A phenylalanine, set in a helix between an alanine and a lysine, was the most distinctive residue of this site on the target, deoxyuridine 5'-triphosphate nucleotidohydrolase from Rhizobium etli.

Target sequence: MTIHHDTPPTLNLIRLANGEGLDLPAYESKGAAGMDLRAAVDGDAPLTLAPGERALLPTGFIFEIPEGFEGQVRPRSGLAFKHGITCLNSPGTVDSDYRGEVKVLLANLGEEAFVIERGMRIAQMVIAPVTQARVTEIAAASETARGAGGFGSTGV

The starting design was a helical minibinder of 81 residues: GTDFLDSYTDEERRSLAITLAELLEEAMNGGLPNEPGILRTDLRMIETILAALDRIPDDGWAELRRAAEAARRELEERERQ

Modelled complex:
């Protein structure tokens, strides 16, 4: 795995048995920020998500995310605004050392049941650089003009 | 309504509130169409944010709650027009 500042990282995908026949996640256009994740439910067993219900959906793939990056599972805005379908993983971080199947936790906030069929695009994955901080402990914070002040008196 | 949130974990409630807030911020700033169905969905999302926050410890969510309440007032004003 090679990471370059001027070159996009390589994303390796491992297809699982439940992902057979599904298209690889891909960017739909040159400018797309994320790639669509598809539901890897059994084709003979669509999932009906009643209003207020949530379900954890497989995607059929393991994402080998390169070091220095994270995967972010995000809702598809069209599903959210048109059907009230969002994901509870957002902002769901998939760490670069995670080797399990990527799964999407969907919630139906709409007023009607929503049917999830195999291959339906249910979320998107954004690959983003991440900085791991060096953590130290100190006895007292440095002083700033803000200090410990905030919106305590005007906030709720 | 929002009674389904009683079966959610606190982590799920927080994730839902944050996710909906991000979607609404994009909509409020981007000039989302004011179709009746879309406006109703936006208000329902705000109610869901507030109901989720009511069900978790209030240990740092005051800013999100305040923003959601302000967004509700703005969308209710749009609905009356």
């Amino acid at each position: 795995m090679t990471i370059h500042h001027d070159t996009p990282p390589t994303l390796n995908l491992i297809r699982l048995a439940n992902g057979e026949g599904l298209d690889l996640p891909a960017y739909e256009s040159k400018g797309a920020a994320g790639m669509d994740l598809r539901a890897a439910v059994d084709g003979d067993a669509p999932l009906t998500l009643a209003p207020g219900e949530r379900a954890l959906l497989p995607t059929g793939f393991i994402f080998e995310i390169p070091e220095g990056f994270e995967g972010q599972v995000r809702p598809r805005s069209g599903l959210a605004f048109k059907h009230g379908i969002t994901c509870l993983n957002s902002p769901g971080t998939v760490d670069s050392d995670y080797r399990g199947e990527v799964k999407v936790l969907l919630a139906n906030l709409g007023e009607e049941a929503f049917v999830i069929e195999r291959g339906m695009r249910i979320a998107q994955m954004v690959i983003a650089p991440v900085t791991q901080a060096r953590v130290t402990e100190i006895a007292a914070a440095s002083e700033t003009a803000r200090g410990a002040g905030g919106f305590g008196s005007t906030g709720v | 309504g929002t009674d389904f949130l009683d079966s959610y974990t606190d982590e799920e409630r927080r994730s839902l509130a944050i996710t909906l807030a991000e979607l609404l911020e994009e909509a409020m700033n981007g000039g989302l169409p004011n179709e009746p169905g879309i406006l109703r969905t936006d208000l329902r999302m705000i109610e869901t944010i507030l109901a989720a926050l009511d069900r978790i410890p209030d240990d740092g969510w005051a800013e999100l709650r305040r923003a959601a309440e302000a967004a509700r007032r703005e969308l209710e004003e749009r609905e009356r027009q």

All structures and outcomes here were predicted by computer, and none was tested by experiment. Each variant was made from the reference, meaning the best design so far, and compared with it. Mutations always refer to the binder. The first reference was the starting design, which could not be placed reliably on the target.

Against the reference, the Leu23Val/Arg40Lys variant tied on predicted affinity. It shortened a hydrophobic side chain in helix 2 and exchanged one positive residue for another in helix 3. Neither conservative change settled the binder's position, and neither was kept.

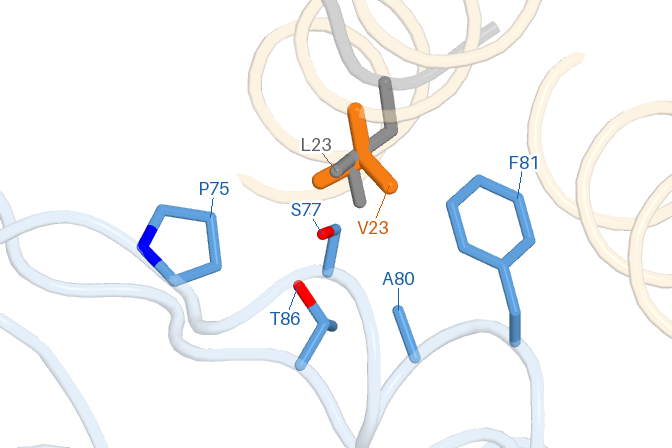
Leu23Val near target Pro75, Ser77 and Phe81, with the old side chain in gray, the new one in orange and target residues in blue. Throughout, dashed lines are the polar contacts of just the one model drawn; the text goes by what most predictions agree on, which may be fewer bonds.

With Glu22Lys/Ala62Met, predicted binding stayed put. A charge was reversed in helix 2 and a small side chain lengthened in helix 4, but the placement remained uncertain and the reference stood.

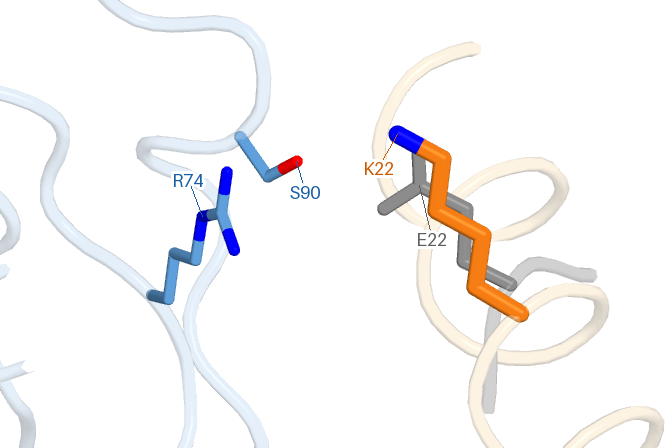
Glu22Lys with target Arg74 and Ser90.

The modelled interaction between the target and the Thr19Met variant suffered. A short, branched, polar residue in helix 2 became long and hydrophobic. Size may have been the trouble, although there were no trustworthy contacts to confirm it.

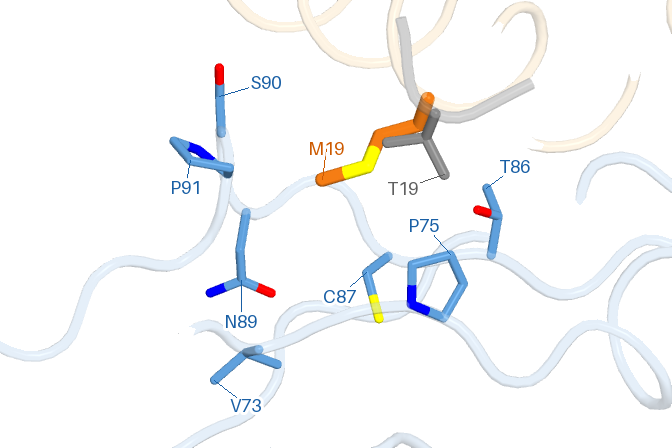
Thr19Met among target Pro75, Thr86, Cys87 and Ser90.

The Ser7Gln/Ser15Asn mutations were predicted to leave the binder about as able to bind the target as before. Serines in helices 1 and 2 became larger amides, which preserved their polar character and left the binding geometry unresolved. The pair was dropped.

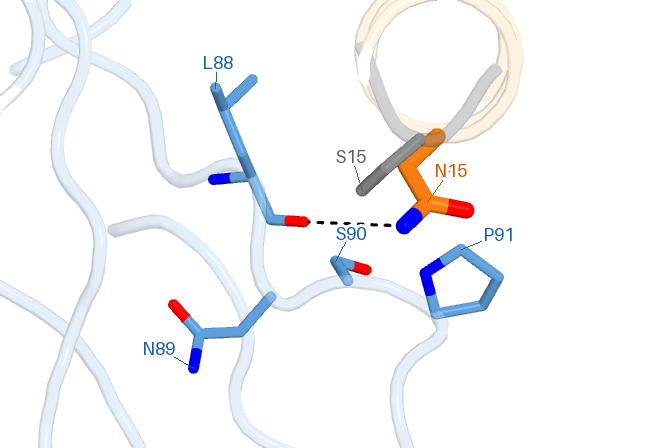
Ser15Asn beside target Leu88, Asn89, Ser90 and Pro91.

The takeaway for Ser7Glu/Tyr8Gln/Thr19Phe was that predicted binding deteriorated. Helix 1 gained a negative charge, the following loop lost an aromatic ring, and position 19 again grew bulkier. With no dependable structure of the complex, these effects could not be separated.

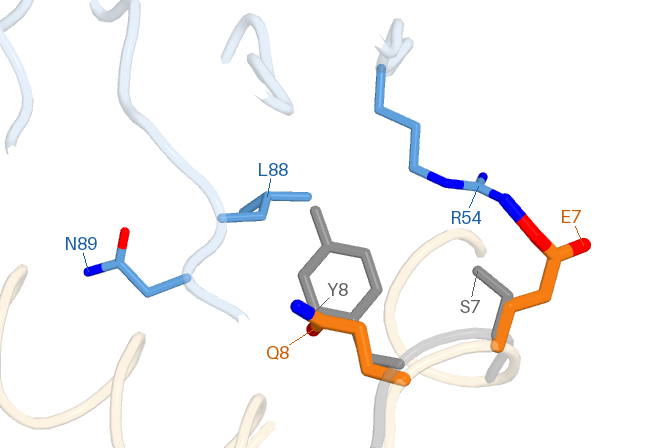
Tyr8Gln and Ser7Glu near target Arg54, Leu88 and Asn89, with the old binder laid onto the new pose.

Against the reference, the Leu20Phe/Leu23Trp variant lost slightly on computed affinity. Both helix 2 leucines became aromatic. Larger rings can bury more surface if they have room, but the binder still found no definite position, so the small loss went unexplained.

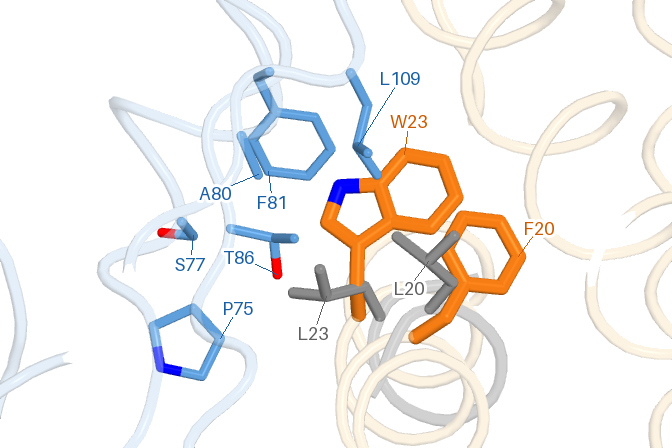
Leu23Trp and Leu20Phe with target Pro75, Phe81, Thr86 and Leu109.

With Glu12Trp/Arg65Tyr, predicted binding went down. Charged residues in helices 2 and 4 gave way to aromatic ones, which cannot form salt bridges. The complex was too uncertain to show whether that mattered.

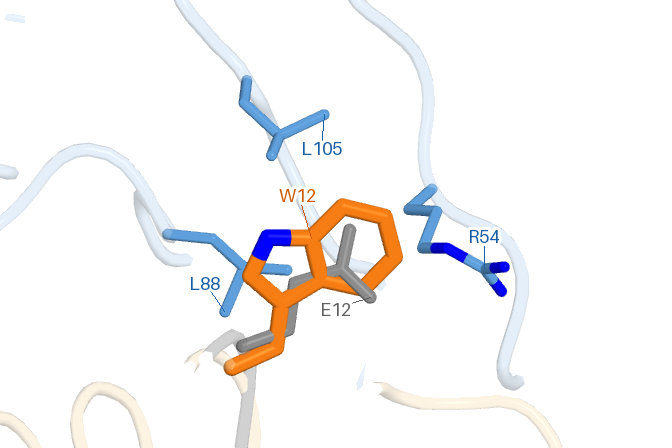
Glu12Trp near target Arg54, Leu88 and Leu105.

The modelled interaction between the target and the Ile18Trp/Thr19Met variant probably suffered. Adjacent helix 2 residues both grew, again without interpretable contacts. The direction agreed with Thr19Met alone, and the tryptophan offered no evident rescue.

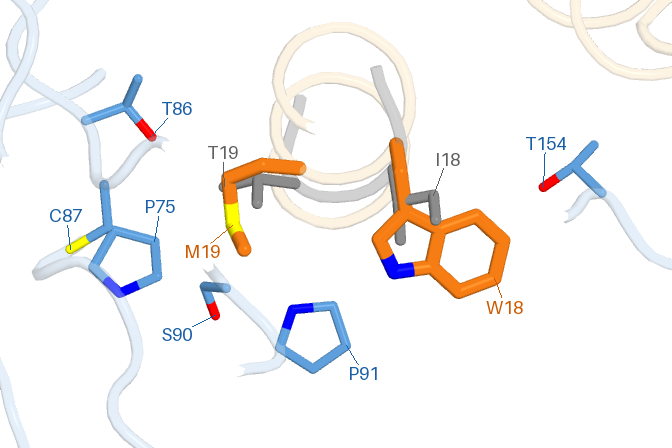
Thr19Met and Ile18Trp with target Pro75, Ser90, Pro91 and Thr154.

The Glu12Asp/Arg44Tyr mutations were expected to leave the binder less able to bind the target. One shortened an acidic side chain in helix 2, and the other removed a positive charge from helix 3. No reliable contacts were available to explain the loss, and the starting design remained the reference.

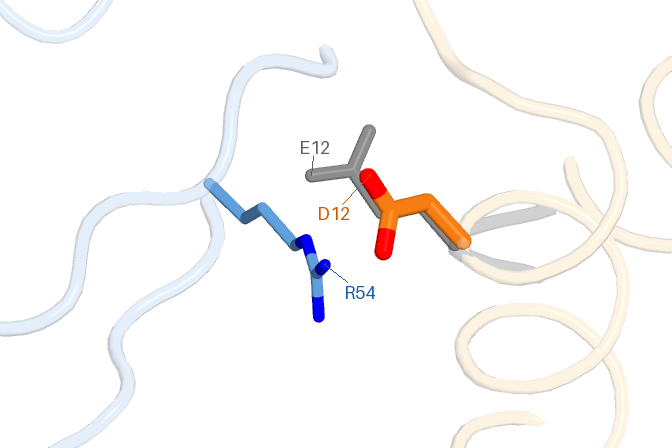
Glu12Asp and target Arg54, with the old binder superimposed on the new pose.

The takeaway for Thr41Met/Met45Leu/Leu53Ile was that predicted binding improved. With these helix 3 mutations, the binder took up a well-defined position. Its Met41 lay against target Phe81, His83 and Gly84, and its Leu45 against target Phe81 and Leu109, while Ile53 made no persistent contact.

A flexible methionine and a branched leucine plausibly supplied a fitting nonpolar cover for the phenylalanine ring. The mutations arrived together, however, so none could be credited alone. All three were carried forward in the new reference.

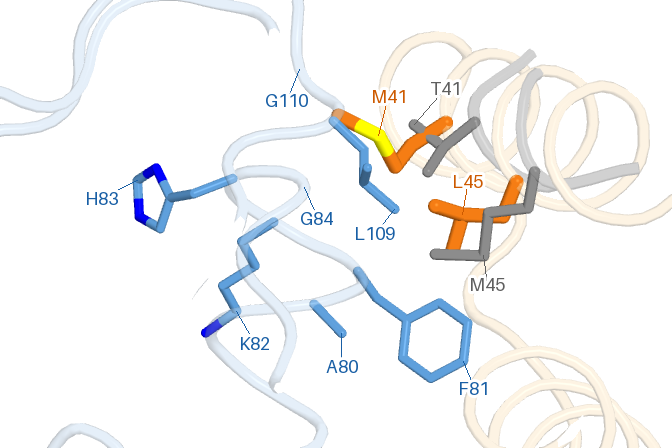
Thr41Met and Met45Leu with target Phe81, His83, Gly84 and Leu109.

Against this reference, the Ser15Arg/Met41Ile/Thr48Trp variant lost on predicted affinity. Binder Arg15 still touched target Leu88 but lacked the serine's hydrogen bond to its backbone. Ile41 met target Phe81 and Lys82 without reaching His83 or Gly84, and Trp48, in helix 3, added target Gly110 to the threonine's contact with Leu109.

Elsewhere, binder Thr19 gained hydrogen bonds to the backbone of target Cys87 and Ser90, and binder Glu22 also bonded to Ser90. Yet binder Thr19, Leu23 and Leu24 drew away from target Pro75, Ser77 and Phe81, respectively. The new polar contacts apparently did not repay the lost packing.

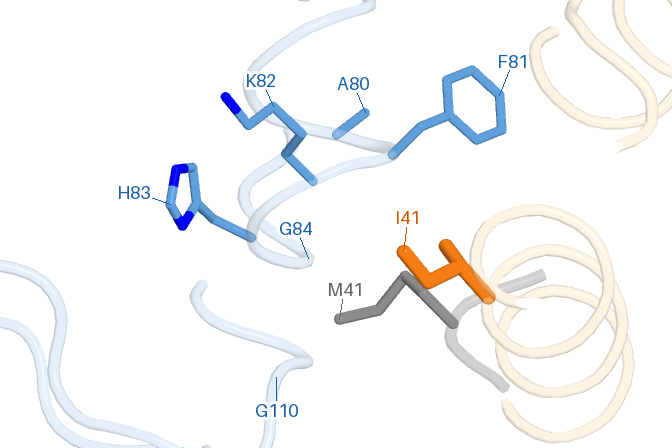
Met41Ile beside target Phe81, Lys82, His83 and Gly84.

With Ala17Val, computed binding stayed about where it was. Neither side chain at this helix 2 position made lasting contact with the target, which may be why the extra bulk was tolerated. A hydrogen bond appeared between binder Thr19 and target Ser90 without evident benefit, and the mutation was not kept.

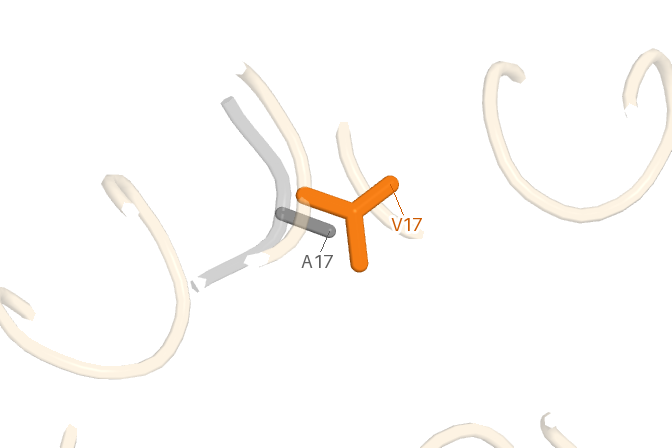
Ala17Val, with no target residue close enough to be drawn.

The predicted interaction between the target and the Glu11Ala/Leu20Val/Met41Asn variant suffered. Position 11, in helix 2, had no stable contact before or after. Leu20 had rested against target Thr86 and Leu109, which the shorter valine only grazed. Asn41 replaced the methionine's packing with hydrogen bonds to the backbone of target Ala80 and Phe81.

Binder Ser15 and Leu23 picked up contacts with target Ser90 and Ala80, respectively, but binder Leu23, Leu24 and Asp42 all lost touch with Phe81. Once more, hydrogen bonds seemed a poor exchange for nonpolar contact around that ring.

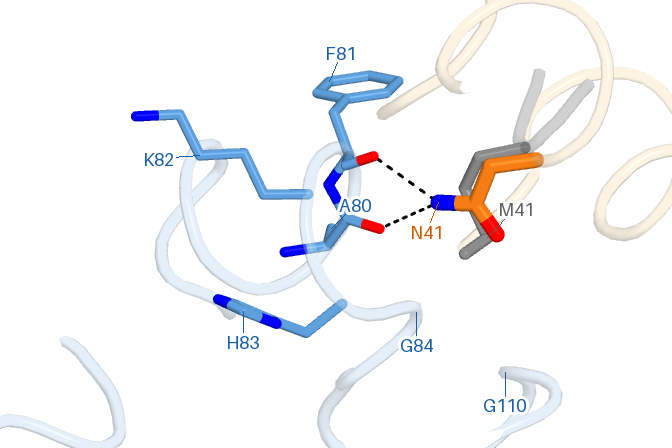
Met41Asn near target Ala80, Phe81, His83 and Gly84.

The Asp42Thr mutation was predicted to leave the binder far better able to bind the target. Both residues at this helix 3 position sat against target Phe81, and the only other change was that binder Leu24 lost contact with the ring, so contacts alone did not explain the gain.

Chemistry suggested a reason. Burying a carboxylate against a nonpolar group strips away its water without supplying a countercharge, whereas threonine is neutral and offers a methyl group. Because this mutation was made alone, the credit was its own, and the variant became the reference.

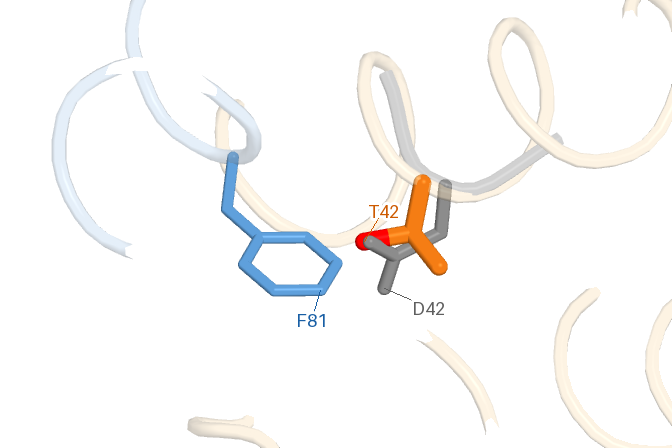
Asp42Thr beside target Phe81.

The takeaway for Tyr8Lys was that predicted binding deteriorated sharply. From the loop after helix 1, the tyrosine had hydrogen-bonded to the backbone of target Gly52 and leaned on target Arg54 and Leu88. With lysine, the binder could no longer be placed reliably. Losing the ring and hydroxyl probably removed an anchor, and a positive charge near Arg54 may have added repulsion. Tyrosine was retained.

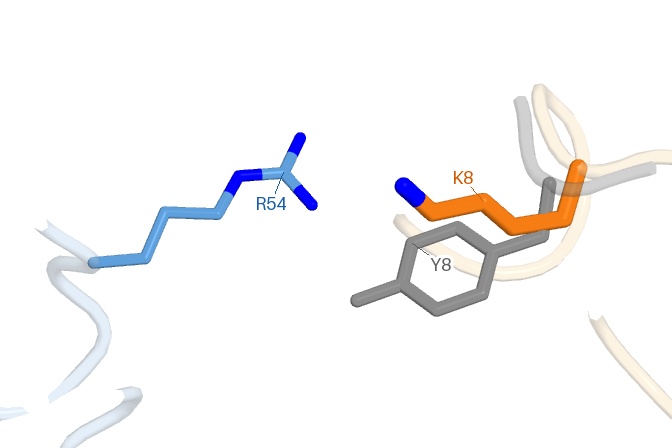
Tyr8Lys and target Arg54, with the old binder overlaid on the new pose.

Against the reference, the Leu16Val/Thr19Val variant won slightly on predicted affinity. In helix 2, Val16 only brushed target Leu88 and Leu109, where leucine had made fuller contact, while Val19 kept the threonine's contact with target Pro75. Binder Ile38 gained contact with target Lys82, but binder Leu20 parted from target Thr86, and binder Leu45 and Thr48 from target Leu109.

Valine has nearly the shape of threonine, with a methyl in place of the hydroxyl. It may therefore have suited the proline ring without the bulk of the methionine or phenylalanine tried earlier, although its effect was not isolated. Both mutations were carried forward.

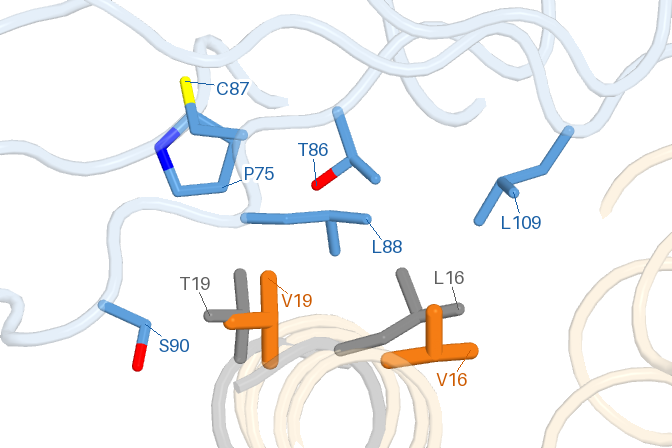
Thr19Val and Leu16Val among target Pro75, Thr86, Leu88 and Leu109.

The modelled interaction between the target and the Thr42Leu/Thr48Val variant suffered. Leu42 still met target Phe81, and Val48, like the threonine before it, hardly reached target Leu109. Binder Ser15 gained a hydrogen bond to target Ser90, and binder Val19 and Leu23 gained contacts with target Leu88 and Ala80, respectively. However, Leu23 left target Ser77, and binder Ile38 left target Phe81 and Lys82. The larger leucine may have displaced its neighbors around the ring, though Thr48Val could have contributed. Neither was kept.

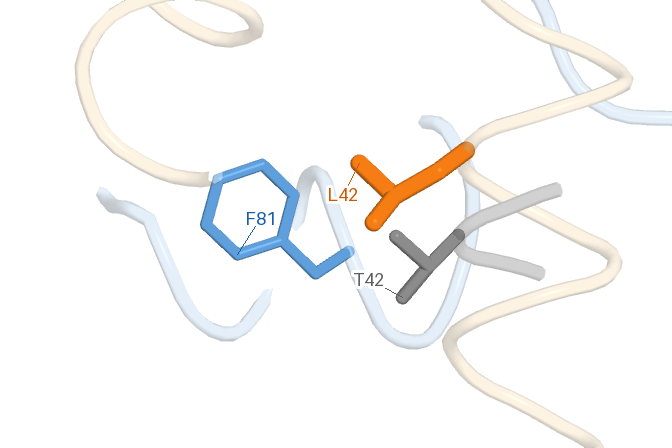
Thr42Leu beside target Phe81.

The best design overall was thus Leu16Val/Thr19Val/Thr41Met/Asp42Thr/Met45Leu/Leu53Ile, which had a confidently modelled interface and was predicted to bind far better than the start.

Final sequence: GTDFLDSYTDEERRSVAIVLAELLEEAMNGGLPNEPGILRMTLRLIETILAAIDRIPDDGWAELRRAAEAARRELEERERQ

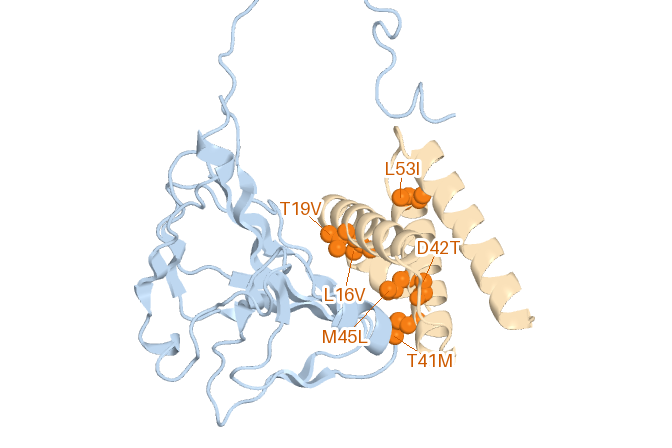
The whole final complex, with the target in pale blue, the binder in pale orange and side chains that differ from the start as orange spheres.

Above all, the predictions favored an uncharged, largely hydrophobic surround for target Phe81, supplied by binder Leu23, Ala27, Ile38, Met41, Thr42 and Leu45. The clearest preference was for small, neutral threonine over aspartate at position 42. Variants with several mutations also pointed, less firmly, to a long, flexible methionine at 41, leucine at 20 against target Leu109, and compact valine at 19 against target Pro75.

Aromatic and polar contacts completed the favored interface. Binder Tyr8 engaged target Gly52 and Arg54, and that arginine also formed a salt bridge with binder Glu12 and a hydrogen bond with the backbone of binder Ser7. Binder Phe4 lay against target Gly52 and Leu109, and binder Ser15 against target Leu88. Binder Arg44 paired with target Glu111 and hydrogen-bonded to the backbone of target Leu109 and Gly110. In hindsight, these contacts may explain why the early variants that altered positions 8, 12 or 44 fared worse.

The predictions argued against replacing that tyrosine or those charged partners, enlarging position 19, placing a negative charge or possibly a bulky residue at 42, and giving up packing around target Phe81 for extra hydrogen bonds.